An antibody Fv against a DUF2267 protein

The starting design was an antibody Fv set against a largely helical surface of a DUF2267 domain-containing protein from Pseudonocardia sp. All structures and binding effects here were computed, and none was measured.

Target: MDYQDFLKTVQQVAGNPGGHQIEHVACFTLQTLARRISKGETEDLAPRLPEELRSCIEYAGPPEKFDLDDFLQRLQEHLGVDRRVAEKVAKGTFAALWRAGTKEYTDMRAELPEDFQPLLDEAIGVTS

Starting design: VH: EVKLEESGGGLVQPGGSMKLSCVASGITFTDYAMSWVRQSPEKGLEWVAEINKKANDYATHYAASVKGRFTISRDDSKSSVYLQMNNLRPEDTGIYYCTTTRVEIYIIDYWGQGTSLTVSS VL: DIVLTQSPASLAVSLGQRATISCRASESFNLASQLGFNWFQQRPGQPPKLLIYAVSNLYSGVPARFSGSGSGTDFSLNIHPMEEDDTAMYFCQQGFKYPLTFGGGTKLEIK

In silico complex, binder last:
């Protein structure tokens, strides 16, 4: 998937979250995801990402165990935004991931807790 | 109000030992990684050591200049972090700050007032 | 280790004018490592305080007259307009890779 196409997908859903550069928004969201899923899954996702974003899905430590509320709270703290905006950021990034690799997305979502699944479904439904 | 209060500094001869303590209040201590950062006129600000939270297995990291001589530890029941310093050298002289670190977002956010350590004969 | 080199070492700026402090890194920062590029302020007799994180994000309570920018090896802190309370030492810092490292500092004062 082309870098500009990836970022465009994120921005179409996320808008202008707190005035941040969209590439940093996407990168932090990917890093937060990388902390939650297995190393095998991050290694499978990385080749589907644009080259500029591959380092964003890398995480050397053991997977952390946290739920959707904690995921969104980390986005809120980093971006200085409320939960509604953080949800749009997450959805936009997931929509870009779905477009980058539907199989890898499906494998990724199988590792995430049940509370993530509605948002992951919404991301698949994004038509842009 | 967040407060980090260091203690245990002072004057010590080369080769000696010293233990610094830091007690935290106004935060949920168990949510934070803790670090020590020192400052001297010659070297400026220098990160020394970090101990992560229980959720990250209390993982530790050290600057190369102190590895093997310094040991960071924490006691979550006392909201405290410690720095055991052995085989001290004149180059270890400085102000030692206790800090909180949010490792997942790569920041050092709360700082204590510092405690002074002088290593001199 | 990532070496951060600040310039100038000292800077005097008139009230209301723009102050610019530069930091050069010994290796290039990609998008991931930029998330760990930070700026600190240290007023006389006080510990450092976080000003800016992830290159350009203002920490809670920091006035909008502070701004950060940069990529690759070159980063900048801007203060506009300069105010009396801004007299301090300023440090760049990277928190992405161990060991964490600081720049050598820039002393900023009113002209």
């Amino acid at each position: 998937m082309d870098y500009q196409d990836f970022l465009k997908t994120v921005q179409q859903v996320a808008g202008n979250p707190g005035g941040h550069q969209i590439e940093h928004v996407a990168c932090f969201t990917l890093q937060t995801l990388a902390r939650r899923i297995s190393k095998g899954e991050t290694e499978d996702l990385a080749p589907r990402l644009p080259e500029e974003l591959r380092s964003c899905i890398e995480y050397a430590g053991p997977p952390e165990k946290f739920d959707l509320d904690d995921f969104l709270q980390r986005l809120q703290e980093h971006l200085g935004v409320d939960r509604r905006v953080a949800e749009k950021v997450a959805k936009g990034t997931f929509a870009a991931l779905w477009r980058a690799g539907t199989k890898e997305y499906t494998d990724m979502r199988a590792e995430l807790p049940e509370d993530f699944q509605p948002l992951l479904d919404e991301a698949i439904g994004v038509t842009s | 109000e967040v407060k980090l209060e260091e203690s245990g500094g002072g004057l010590v001869q080369p080769g000696g030992s010293m233990k610094l303590s830091c007690v935290a209040s106004g935060i949920t201590f168990t949510d934070y990684a803790m670090s020590w950062v020192r400052q001297s006129p010659e070297k400026g600000l220098e990160w020394v050591a970090e101990i992560n939270k229980k959720a990250n297995d209390y993982a530790t990291h050290y600057a190369a200049s102190v590895k093997g001589r310094f040991t960071i530890s924490r006691d979550d029941s006392k909201s405290s972090v410690y720095l055991q310093m052995n085989n001290l050298r004149p180059e270890d002289t400085g102000i030692y700050y206790c800090t909180t670190t949010r490792v997942e977002i790569y920041i050092i956010d709360y700082w204590g007032q510092g405690t002074s350590l002088t290593v001199s004969s | 280790d990532i070496v951060l080199t600040q310039s100038p070492a000292s800077l005097a700026v008139s009230l209301g004018q723009r102050a610019t402090i530069s930091c050069r890194a010994s290796e290039s920062f990609n998008l991931a490592s930029q998330l760990g590029f930070n700026w600190f302020q240290q007023r006389p007799g006080q510990p450092p305080k976080l000003l800016i994180y992830a290159v350009s994000n203002l920490y809670s309570g920091v006035p909008a007259r502070f701004s950060g920018s940069g990529s690759g090896t070159d980063f900048s802190l801007n203060i506009h307009p300069m105010e009396e309370d801004d007299t301090a030492m300023y440090f760049c810092q990277q928190g992405f890779k161990y060991p964490l490292t600081f720049g050598g500092g820039t002393k900023l004062e009113i002209k």

Numbering runs sequentially along each chain, and binder residues are marked VH or VL. In CDR-H3, VH Arg102 formed a salt bridge with target Glu77, and VH Ile105 rested on target Phe28. In CDR-L1, VL Leu31, Ala32 and Leu35 covered a patch around target Cys27 and Cys56, while VL Asn30 hydrogen-bonded to target Ser55. This design was the first baseline.

Step 1 made VL N57I in CDR-L2, where the asparagine lay against target His20 and hydrogen-bonded to it. Predicted binding was improved, and the variant became the baseline. Isoleucine touched both target His20 and His78, although VL Leu31 lost target Tyr3 and VL Gln34 lost its hydrogen bond to target His24. Nonpolar contact with the histidine rings probably outweighed those losses.

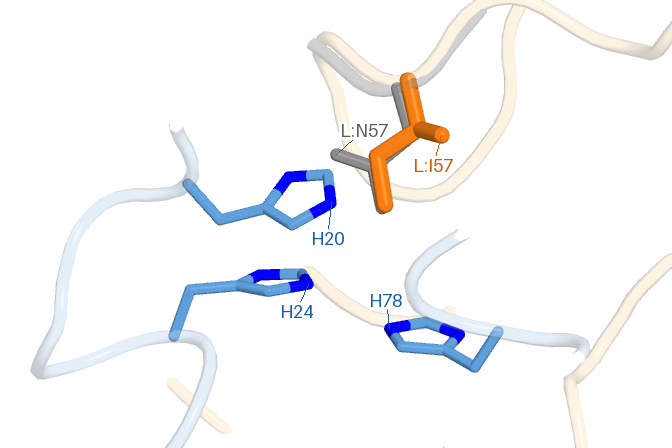
VL N57I with target His20, His24 and His78, showing the old side chain in gray, the new in orange and target residues in blue. The close-ups each come from a single predicted structure, whose polar contacts are dashed; some don't hold up in repeat predictions, and the text doesn't count them.

Step 2, VH E104D, shortened a CDR-H3 glutamate that now leaned on target Arg74. The mutation was predicted to diminish binding and was dropped. Aspartate met target Arg35 instead, suggesting that reach mattered as well as charge.

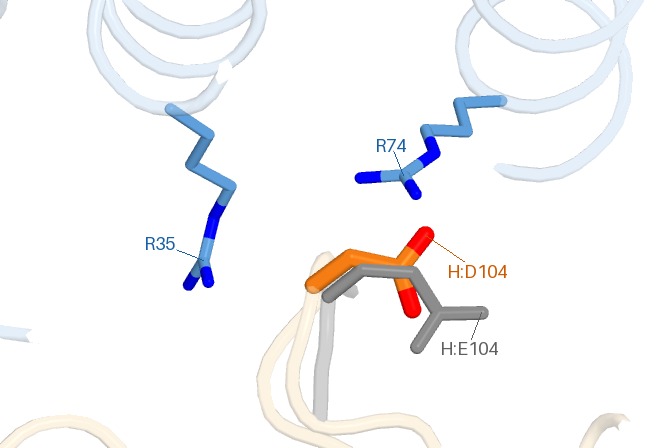
VH E104D with target Arg35 and Arg74.

Step 3 tried VL A32M, enlarging an alanine that sat against target Ser55 and Cys56. Predicted binding was greatly reduced, so alanine stayed. The variant could not be placed reliably on the target, perhaps because methionine needed more room than the site offered.

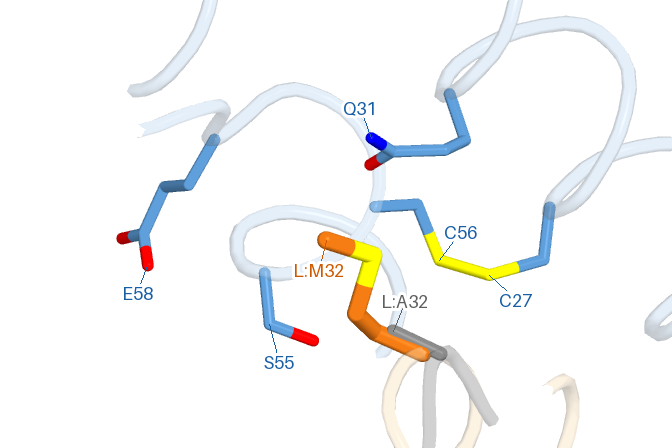
VL A32M with target Cys27, Gln31, Ser55, Cys56 and Glu58.

Step 4 brought the framework mutation VL Y53N. The tyrosine had lain against target His78 and hydrogen-bonded to the backbone of target Glu77 and His78. This was predicted to boost binding and entered the baseline. Asparagine bonded to both backbone and side chain of target His78, while VH Ile105 gained target Arg74 and His78, and VL Ile57 gained target Leu79. The smaller residue may have let its neighbors settle closer.

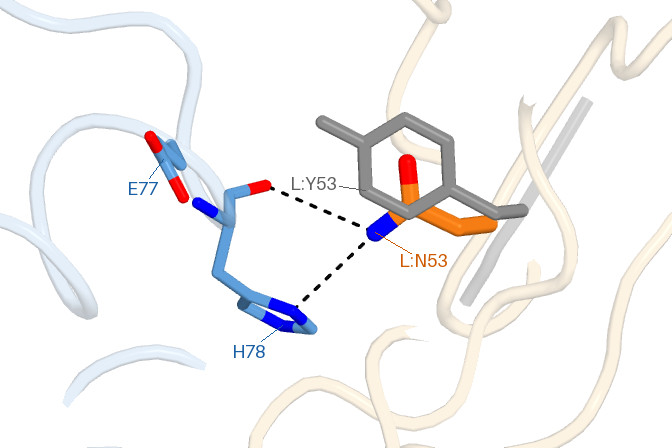
VL Y53N with target Glu77 and His78.

Step 5 combined VL A32D, L35M and S56N. The alanine had touched target Ser55 and Cys56, the leucine target Cys27, Phe28 and Gln31, and the serine had grazed target His24. Predicted binding fell sharply, and the set was discarded. No dependable complex emerged. Crowding a charge into the alanine's site was a plausible cause, but no mutation was isolated.

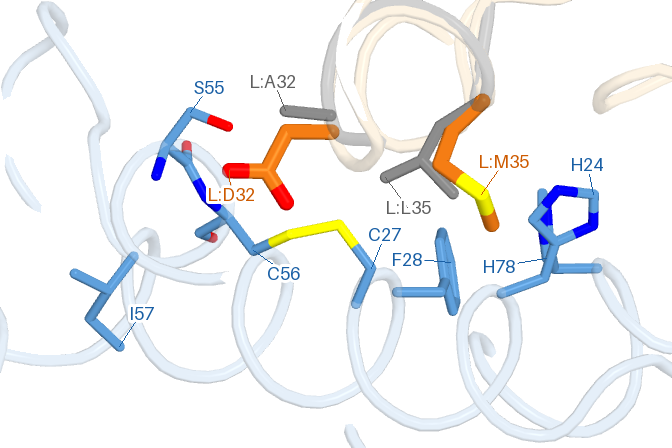
VL L35M and A32D, overlaid on the earlier pose, with target His24, Cys27, Phe28, Ser55, Cys56, Ile57 and His78.

Step 6 joined VH N56H, VL L31P and VL N53Y. VH Asn56 had brushed target Glu64, VL Leu31 had contacted target Tyr3, Glu23 and Cys27, and VL Asn53 had bonded to target His78. Together they were predicted to diminish binding severely, and the baseline stood. The binding geometry was uncertain. Proline might have distorted CDR-L1, though its share of the loss was unknown.

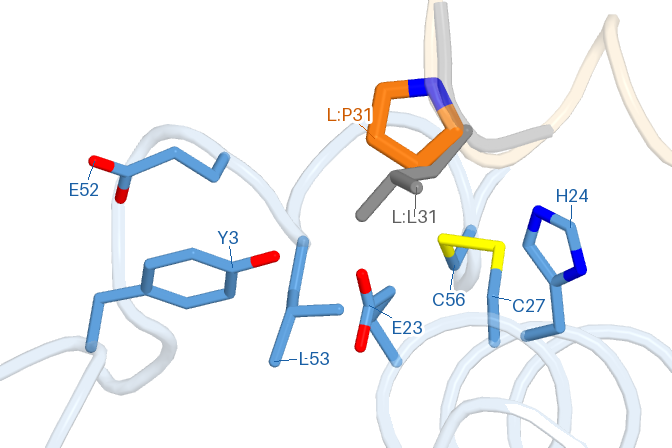
VL L31P, overlaid on the earlier pose, with target Tyr3, Glu23, His24, Cys27, Glu52, Leu53 and Cys56.

Step 7, VH Y106L, replaced a tyrosine that rested on target Gln31 and hydrogen-bonded to target Arg35. Predicted binding was reduced, and tyrosine was kept. Leucine only skimmed target Gln31, so the ring's breadth and its hydroxyl probably both contributed.

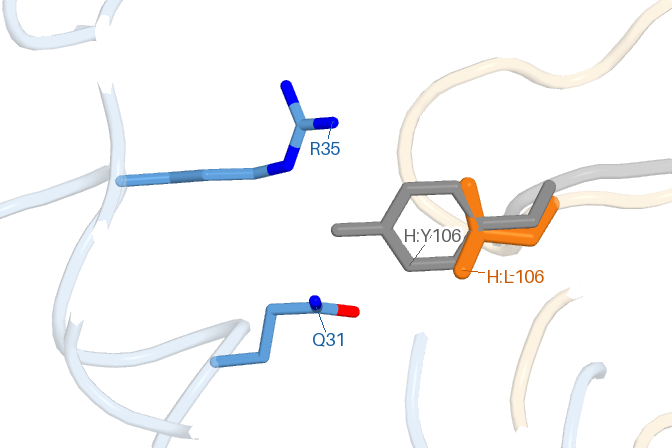
VH Y106L with target Gln31 and Arg35.

Step 8 altered CDR-H3 with VH R102E, E104P and Y106E. The arginine had paired with target Glu77, the glutamate had lain along target Arg35 and Arg74, and the tyrosine had engaged target Gln31 and Arg35. Predicted binding was greatly reduced, and none was retained. With no trustworthy pose, repulsion from target Glu77, a kinked loop and the missing ring all remained possible explanations.

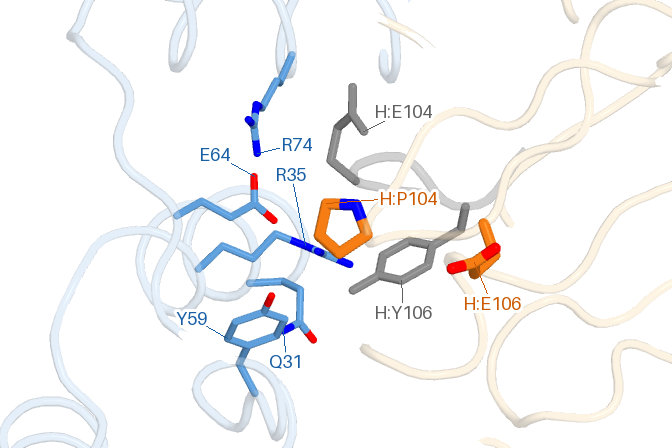
VH E104P and Y106E, overlaid on the earlier pose, with target Gln31, Arg35, Tyr59, Glu64 and Arg74.

Step 9 changed only the glutamate beside target Arg35 and Arg74, through VH E104L. This was predicted to diminish binding strongly and was rejected. The variant found no well-defined placement. Taken with the aspartate result, this suggested that the arginines favored a side chain both acidic and long.

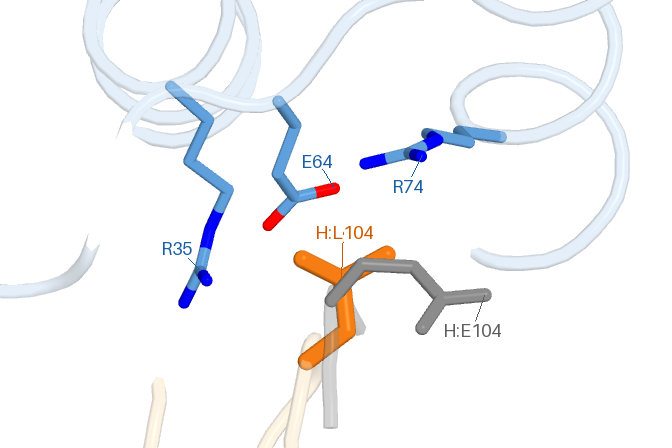
VH E104L with target Arg35, Glu64 and Arg74.

Step 10 made VL I57Q, where isoleucine touched target His20, His78 and Leu79. Predicted binding was reduced, leaving the baseline in place. Glutamine kept target His20 and hydrogen-bonded to target His78, but lost target Leu79. VL Leu35 also traded target Gln31 for His24, and VH Glu104 lost target Arg35. The new hydrogen bonds apparently did not repay the lost packing.

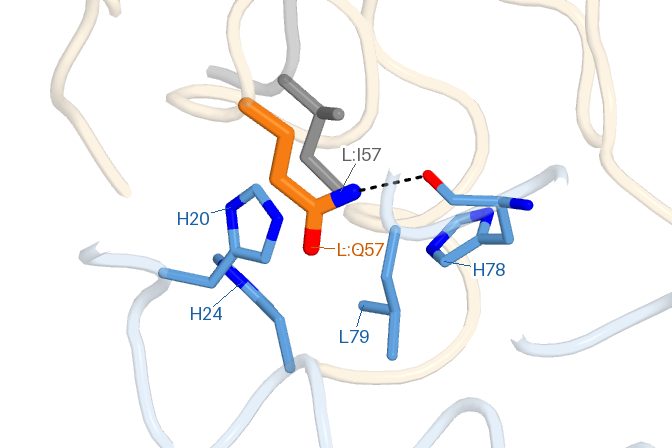
VL I57Q with target His20, His24, His78 and Leu79.

Step 11, VL I57V, trimmed the same isoleucine among the same neighbors. Valine was predicted to diminish binding and was not adopted. It retained target His20 and Leu79 but missed His78, so nonpolar character seemed insufficient without the extra carbon's reach.

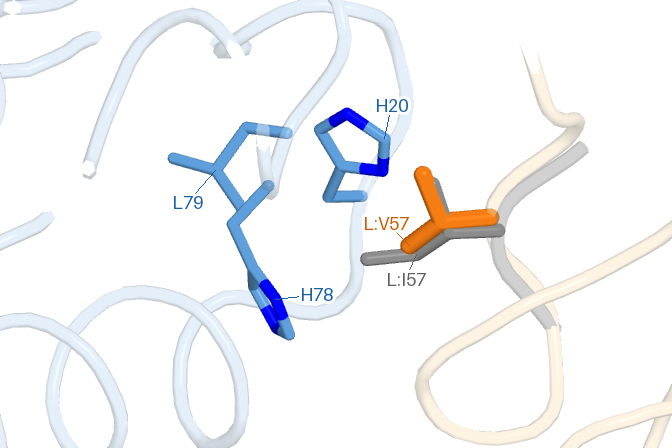
VL I57V with target His20, His78 and Leu79.

Step 12 combined VH Y106R, VL L35A and VL F96W. The tyrosine had engaged target Gln31 and Arg35, the leucine had covered target Cys27, Phe28 and Gln31, and the CDR-L3 phenylalanine had grazed target Gln31. Predicted binding dropped steeply, and the set was abandoned. The new arginine sat near target Arg35, alanine made only faint contact with target Gln31 and His78, and tryptophan stayed peripheral. VH Glu104 lost target Arg35 and approached target Glu64, while VL Ala32 gained a backbone hydrogen bond to target Gln31. Like-charge repulsion and lost packing probably acted together.

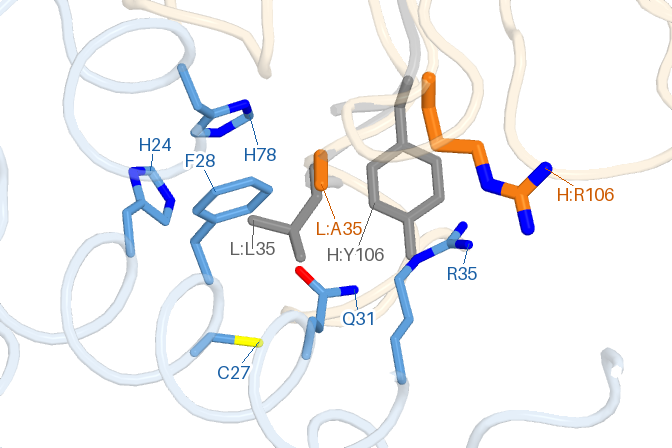
VL L35A and VH Y106R with target His24, Cys27, Phe28, Gln31, Arg35 and His78.

Step 13 made VH I105L, VL N53Y and VL Y59F. The isoleucine had touched target Phe28, Arg74, Glu77 and His78, the asparagine had bonded to target His78, and the tyrosine had no lasting target contact. Predicted binding was improved, and all three entered the baseline. Leucine kept only target Phe28, the restored tyrosine lay against target His78 and bonded to its backbone, and phenylalanine found no steady partner. VL Ile57 lost target Leu79. These contacts did not explain the gain, and no single mutation could be credited.

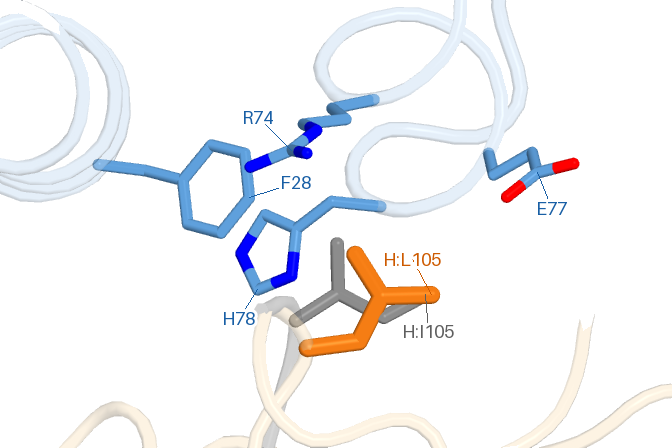
VH I105L with target Phe28, Arg74, Glu77 and His78.

Step 14, VL F96Y, added a hydroxyl to the ring that grazed target Gln31. Predicted binding was essentially unchanged, so phenylalanine remained. Tyrosine brushed target Gln31 and Ser55, probably too lightly to matter.

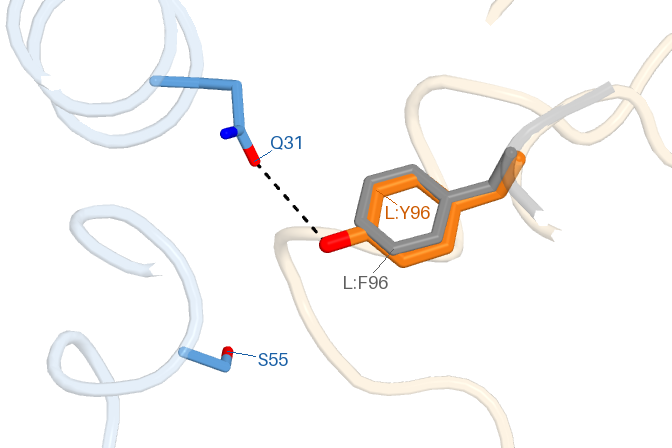
VL F96Y with target Gln31 and Ser55.

Step 15 joined VH R102K, VL I57S and VL F96T. The old residues had supplied, respectively, the salt bridge to target Glu77, contact with target His20 and a light touch on target Gln31. The combination was predicted to diminish binding greatly and was dropped. No reliable arrangement was found, possibly because several contacts weakened at once.

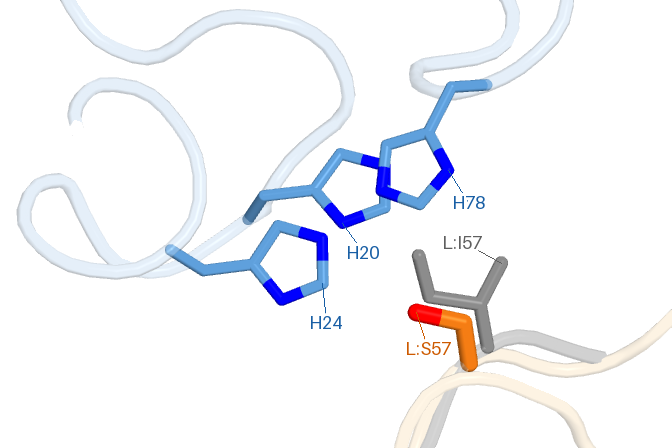
VL I57S with target His20, His24 and His78.

The best design was the baseline from step 13, which differed from the start by VH I105L, VL N57I and VL Y59F. Its predicted binding was greatly improved over the start, and its interface was modelled with confidence, although VH Lys53 lay near the like charge of target Arg74.

Final design: VH: EVKLEESGGGLVQPGGSMKLSCVASGITFTDYAMSWVRQSPEKGLEWVAEINKKANDYATHYAASVKGRFTISRDDSKSSVYLQMNNLRPEDTGIYYCTTTRVELYIIDYWGQGTSLTVSS VL: DIVLTQSPASLAVSLGQRATISCRASESFNLASQLGFNWFQQRPGQPPKLLIYAVSILFSGVPARFSGSGSGTDFSLNIHPMEEDDTAMYFCQQGFKYPLTFGGGTKLEIK

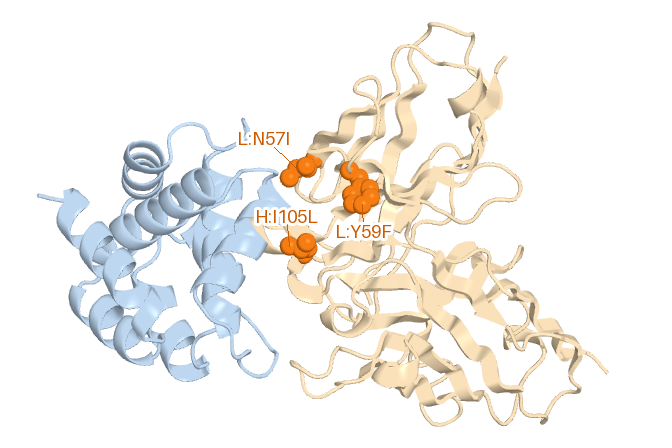
The final complex, with the target pale blue, the binder pale orange and side chains that differ from the start as orange spheres.

Against this target, the predictions favored a CDR-H3 with complementary polar groups: VH Arg102 for target Glu77, a full-length glutamate at VH 104 for target Arg35 and Arg74, and tyrosine at VH 106 for target Gln31 and Arg35. Leucines at VH 105, VL 31 and VL 35 covered the patch around target Cys27 and Phe28, though these positions, like VH 102, were never varied alone. The predictions also favored a small residue at VL 32, isoleucine at VL 57 beside target His20, and asparagine or tyrosine at VL 53 to bond with the backbone of target His78. They disfavored bulk at VL 32, shorter or polar residues at VL 57, a shorter or nonpolar residue at VH 104 and leucine at VH 106. Less certainly, they argued against proline at VL 31 and a positive charge facing target Arg35.